User: My target is RadB, a DNA repair and recombination protein from Methanomicrobiales, and I have a 90-residue minibinder for it.

Target sequence: MRNMRESTGSQALDALLGGGIEHKVITQFVGEPASGKTTFCLIAAVACLQTGRPVIWIDSEGFPVERFRQVAGDGVESLAENLFLYEPASFSQQGTMILEADRTIKAHKAGLVVVDSATALYRTELDKGRDAMQALTRQMLMLLGYAKRYDIPVLITNQVYWDPVKSTYTGLGGTALEHISKAIVRLERLNGLGERRAVLLKHRSLPAGSSFDFAMTGNGIGT

Starting binder: MVEELGDRVVILAPSEEEFKALRQLARELSKETGKPAVLVHEFIAASGIRLAMQGVWYKGINVMWRVFNLEPSNPEDKIKLSLKFLKSLQ

Folding the sequences together gives this model.
């Protein structure tokens, strides 16, 4: 039995993901700052809002109101009415707000949960080692539980760091985010001219390695 | 509870269900009074932390619902941010 795949409103991203964002799983966008992670989430959120379903957005990156307006275009005010913006100030508060989101999803029949970023506030807890990792894992398992219970997609974003052993960029959160995320797309800034690349690193039913190039545009992304 | 102040109307919803039901009233009051209407539901999370869910209408239009910690956040600052966005839609 296949989970539903929900269009993001971007033909290129939908094609990369085999038709769209899969329900009942966590999809991760991972990349360096300004690689397009938040814009991909905004595109998907606007698509969900346009179906009349609320979006829950847990924000630790500074919700980009102007970018949201650009992506949403005409009618942004009606779409914004269904956007629930949670604003945690700490990693602990992120966990509390993820827990409380259950009630909001149920009461308003939300169609999408976005956590942007799952790891920015977690980074402030790295000195707590295994305890912080266990808390991050618990938060991701709660989100996965919501995806399954409510039959919706969940999006998270994650920052990369340089891994000197592998000579490559790797996402924060280790096995917690890698194992729990059933789809992972890496966003890369390309040299020099504002071009970016989205690469499928992991998917339950598609081979890794597919990609597309894109640019940031005034209403989202362009290929 | 509904209270009209000099510069806004404030609607306090004691439950999330009433918050949802009072959205239409907030919209109508923002048009009828010509003032921003602020709909608020304050509650205690399982951790004991006080949270607020806040919506702001201006001239019948609302933008996004903000959920935030009552301490250290100042609800007035959140109202100002919402109004800034609403006015930018003019």

How does the binder sit?

Advisor: Its fifth strand and the preceding loop run alongside a target strand, with binder Trp65 and Val67 making backbone hydrogen bonds to the target's Leu83 to Glu87 stretch. The binder's first helix reaches target Glu81 and His108, while its second meets target Val65, Arg69 and Glu87. All structures and outcomes discussed here are computed predictions rather than measurements.

User: What does the binder mutation V67A do?

Advisor: Computed binding goes down. In the fifth strand, Val67 rests against target Tyr86 and pairs its backbone with target Leu85 and Glu87. The alanine candidate cannot be placed reliably, so lost packing on the tyrosine is only an inference. The starting design remains the current lead.

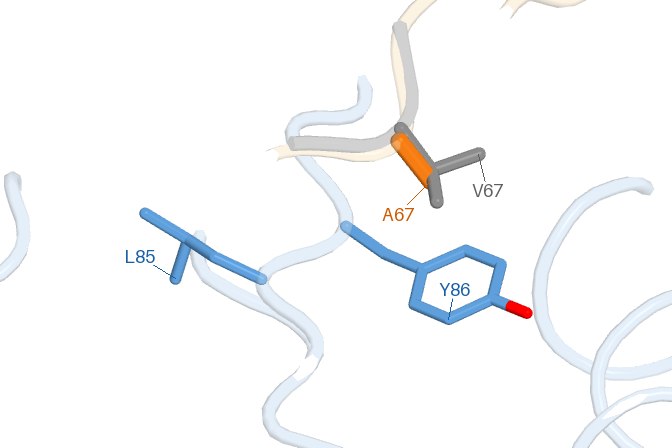
V67A is laid onto the earlier pose, with the old side chain gray, the new one orange, and target Leu85 and Tyr86 blue. In every panel, a dashed line is a polar contact in that particular model; the text goes by what most predictions agree on, which may be fewer bonds.

User: How about A45S?

Advisor: It scores about level with the current lead and is not kept. Ala45, in the binder's third strand, touches target Glu100. Serine is nearly as small, which may make it tolerable, but its position is too uncertain to assign contacts.

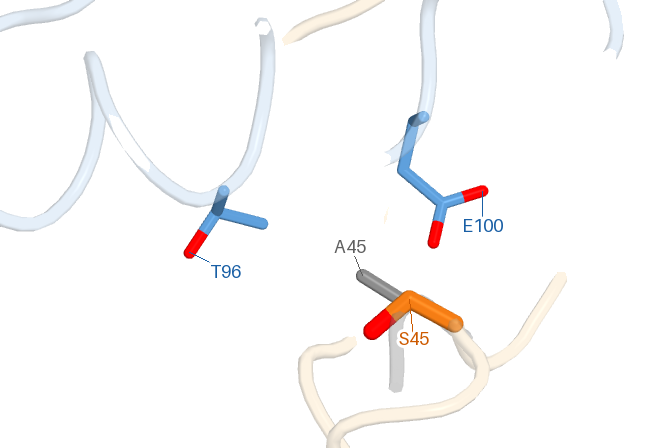
A45S is shown with target Thr96 and Glu100.

User: And E16Q/W65P?

Advisor: The modelled interface improves greatly, making this the current lead. In the first helix, Gln16 keeps the glutamate's hydrogen bond to target His108 and adds packing and a hydrogen bond with target Thr104.

In the loop, Pro65 gives up tryptophan's hydrogen bonds to the backbone of target Glu81 and Leu83, but keeps the one to Leu85, still touches Phe84 and now rests on Glu81. Binder Met64 and Arg66 also gain packing on target Ala80 and Glu87, respectively. Proline may steady the loop, though neither mutation can be credited alone.

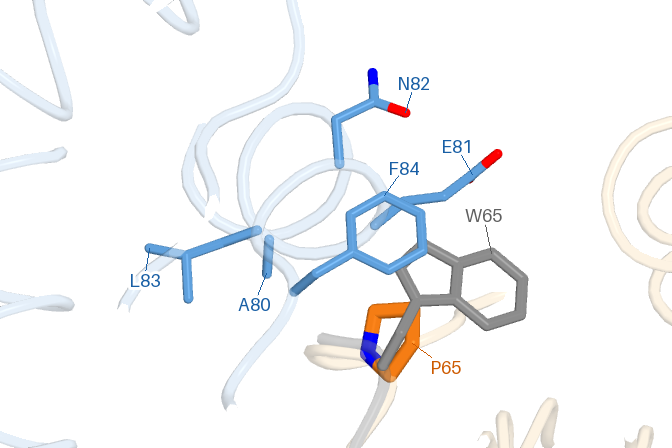
W65P is shown with target Ala80, Glu81, Asn82, Leu83 and Phe84.

User: What happens with V67L?

Advisor: This candidate scores far below the current lead. No dependable pose shows what becomes of valine's backbone pairing or its contact with target Tyr86. Since both smaller and larger replacements lose, the site may prefer valine's compact, beta-branched shape, which suits strands. Val67 stays.

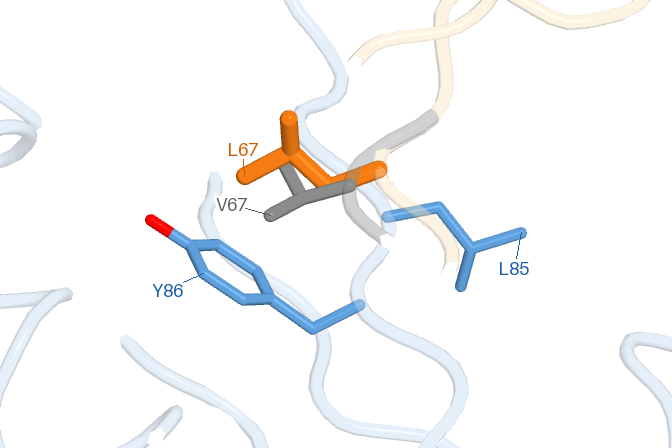
V67L is shown beside target Leu85 and Tyr86.

User: What about N62A?

Advisor: It is predicted to boost binding strongly and joins the current lead. This loop residue lies against target Glu81 both before and after. Binder Trp57 gains contact with that glutamate, while binder Met64 stops packing on target Ala80. A smaller side chain may let the loop settle around Glu81, although the contacts hardly explain so large a gain.

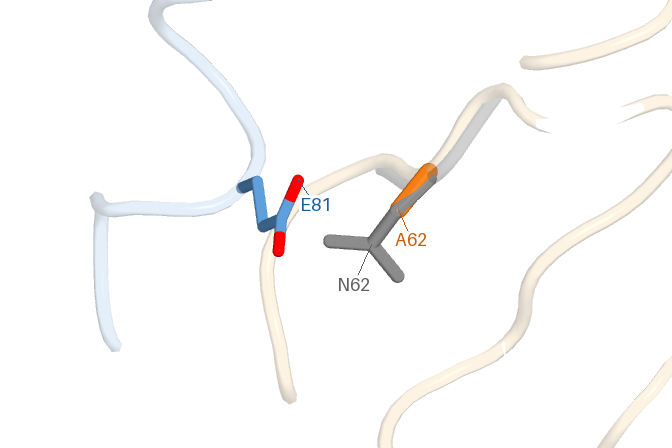
N62A is shown next to target Glu81.

User: How does A62H/R66I fare?

Advisor: The modelled interface deteriorates sharply, so both mutations are dropped. His62 adds a hydrogen bond to target Glu81. In the fifth strand, Ile66 still touches target Glu87 but cannot form arginine's salt bridge. Binder Lys20 and Met64 lose hydrogen bonds to target Ala107 and Ala80, respectively, and binder Phe85 leaves target Arg69. Lost charge pairing, a crowded loop or both could be responsible.

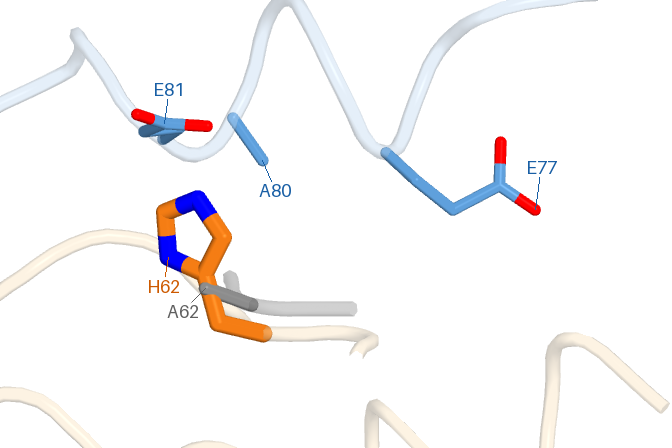
A62H is shown with target Glu77, Ala80 and Glu81.

User: What does V63F do?

Advisor: Computed binding is essentially unchanged, and the current lead stands. The loop's Val63 only grazes target Ala80 and Glu81, whereas phenylalanine reaches target Val65. Binder Ser88 gains a hydrogen bond to target Arg69, and binder Met64 trades its backbone bond to target Ala80 for packing. The extra contacts bring no clear advantage.

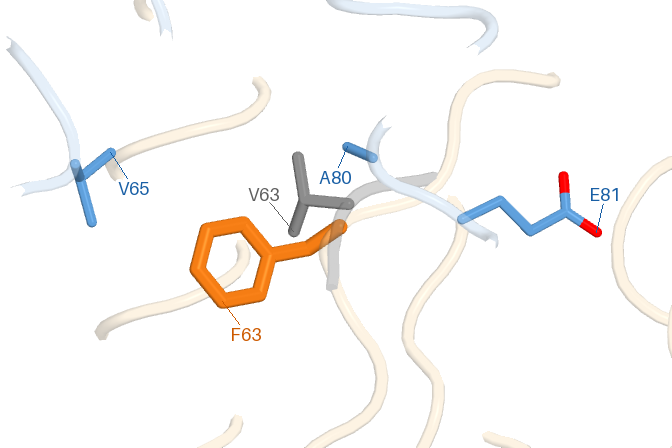
V63F is shown with target Val65, Ala80 and Glu81.

User: And Q16R/L51K?

Advisor: The pair is predicted to diminish binding greatly and is set aside. Beforehand, Gln16 hydrogen-bonds to target Thr104 and His108, and Leu51, in the fourth strand, leans on target Glu100. The new arrangement is uncertain. Arginine might be repelled by target Arg103, or lysine might pack less well than leucine, but their effects cannot be separated.

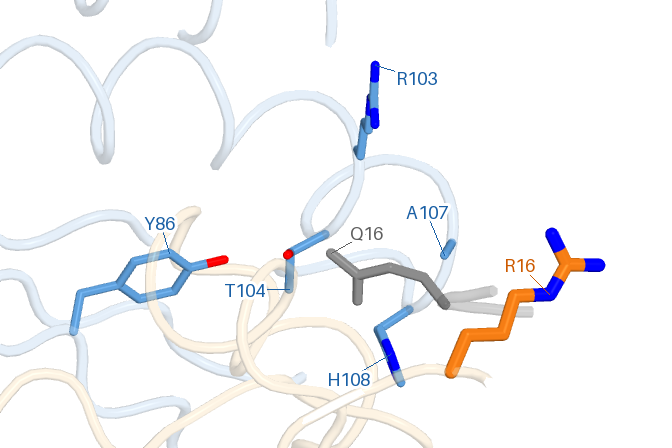
Q16R is laid onto the earlier pose, with target Tyr86, Arg103, Thr104, Ala107 and His108.

User: What comes of P65A/R66G?

Advisor: Computed binding goes down steeply, and neither mutation is kept. Pro65 sits against target Glu81 and Phe84, and Arg66 pairs with target Glu87; their replacements have no trustworthy placement. Glycine cannot make the salt bridge, and both changes plausibly loosen the segment that meets the target strand.

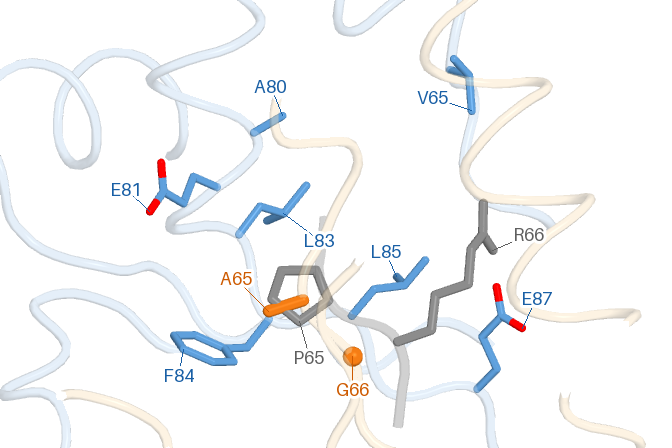
P65A/R66G is shown with target Val65, Ala80, Glu81, Leu83, Phe84, Leu85 and Glu87.

User: How about I49E?

Advisor: It scores above the current lead and takes its place. In the fourth strand, Ile49 simply touches target Thr96. Glutamate keeps that contact and adds a hydrogen bond, suggesting that a polar partner better suits the threonine's hydroxyl. Binder Ser47 loses its own hydrogen bond to that threonine, while binder Leu51 gains packing on target Met97.

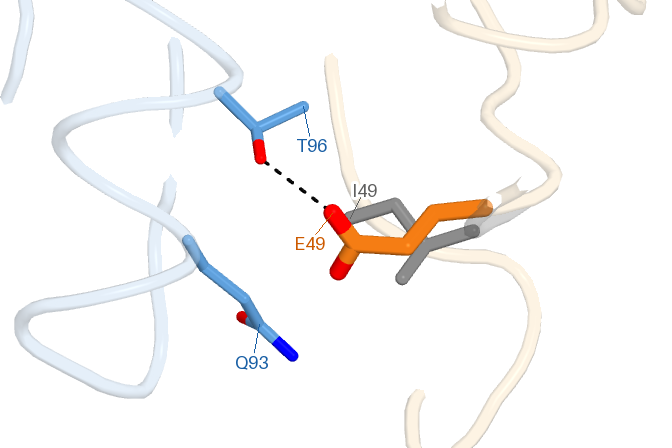
I49E is shown with target Gln93 and Thr96.

User: What happens with K20L?

Advisor: The modelled interface holds about steady, so lysine stays. Either side chain lies against target His108 from the first helix, which suggests that this contact depends more on hydrocarbon packing than on charge.

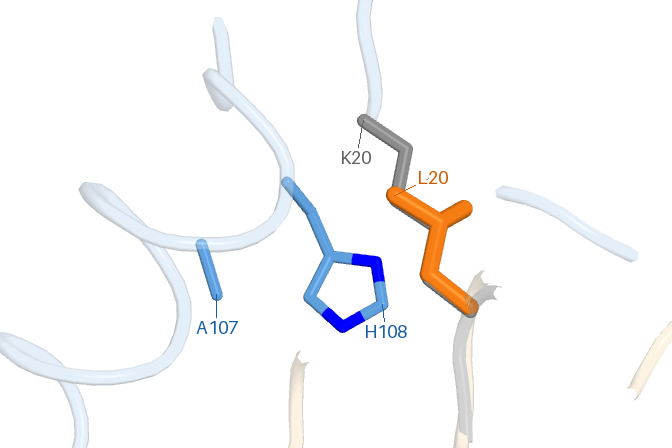
K20L is shown beside target Ala107 and His108.

User: And K78R?

Advisor: This mutation is predicted to diminish binding and is not carried forward. Lys78, in the second helix, both packs against target Glu87 and forms a salt bridge with it. Arginine keeps only the bridge, and binder Val63 loses contact with target Ala80. With charge preserved, side-chain shape is a likelier cause.

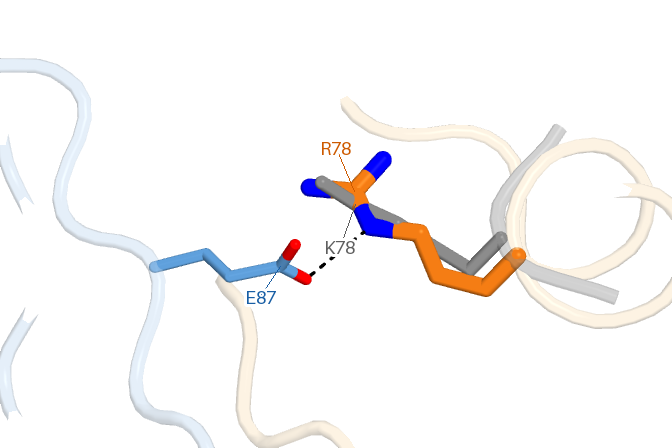
K78R is shown next to target Glu87.

User: What does A46K do?

Advisor: Computed binding stays about the same, and alanine remains. This loop residue hydrogen-bonds to target Glu100 through its backbone, which lysine also does. Lysine adds contact with target Leu99, while binder Val63 loses contact with target Ala80. The preserved backbone bond may matter more than the side chain.

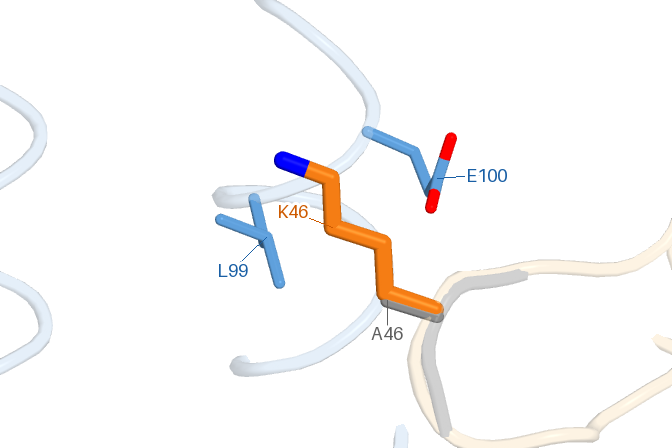
A46K is shown with target Leu99 and Glu100.

User: How does V63A fare?

Advisor: Computed binding goes up, and this candidate becomes the current lead. Valine rests on target Ala80, whereas alanine only brushes Ala80 and Glu81. Binder Phe85 now reaches target Val76 and Ala80, and binder Met64 swaps its backbone bond to Ala80 for packing. That swap also occurs with V63F without benefit, so making room for the second helix's Phe85 is the more plausible explanation.

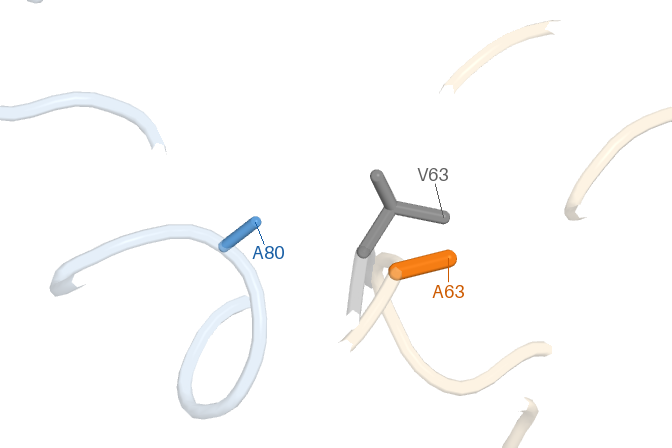
V63A is shown beside target Ala80.

User: What about M53K/N69Y?

Advisor: It scores far below the current lead and is dropped. Met53, in the fourth strand, covers target Phe84, and Asn69, in the fifth, touches target Gln93. The candidate's contacts cannot be read with confidence. Lysine may put a charge in a hydrophobic patch, or tyrosine may be too bulky, but neither is tested alone.

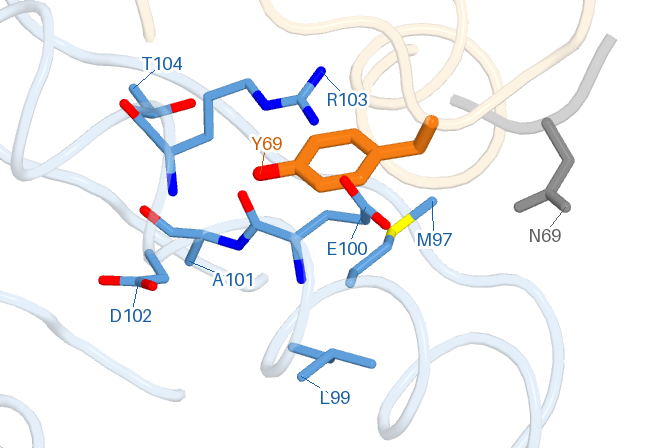
N69Y is laid onto the earlier pose, with target Met97 and Leu99 through Thr104.

User: Which design is best overall?

Advisor: The one carrying E16Q/I49E/N62A/V63A/W65P, which scores far above the start and has a confidently predicted interface.

Final binder: MVEELGDRVVILAPSQEEFKALRQLARELSKETGKPAVLVHEFIAASGERLAMQGVWYKGIAAMPRVFNLEPSNPEDKIKLSLKFLKSLQ

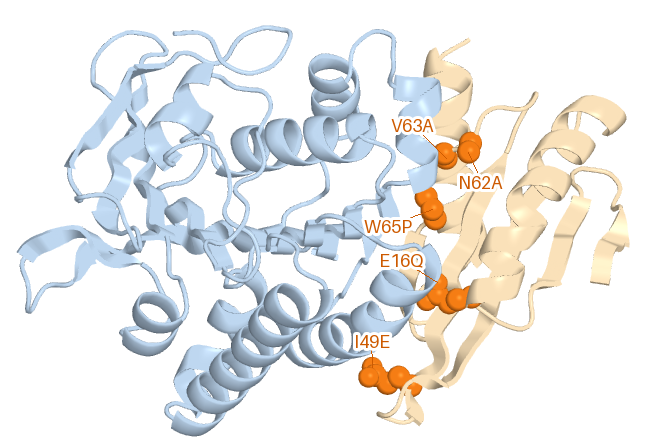
The whole final complex shows the target in pale blue, the binder in pale orange and side chains that differ from the start as orange spheres.

User: What does this target want from a binder?

Advisor: The predictions favor backbone pairing with target Leu85 and Glu87, supported by hydrophobic packing: binder Val67 on target Tyr86, and binder Met53 and Pro65 on target Phe84. Binder Arg66 and Lys78 supply positive charge beside target Glu87.

Near target Ala80 and Glu81, they favor small side chains at binder positions 62 and 63, with binder Met64 and Phe85 providing larger hydrophobic contacts. Hydrogen-bonding side chains suit the target's threonines: binder Glu49 for Thr96 and probably binder Gln16 for Thr104, although Gln16's benefit is seen only together with Pro65.

Binder positions 20, 45 and 46 tolerate the substitutions tried. The predictions disfavor alanine or leucine at 67 and arginine at 78. From paired mutations only, they also caution against removing Arg66, putting positive charges at 16, 51 or 53, or adding bulk at 62 or 69.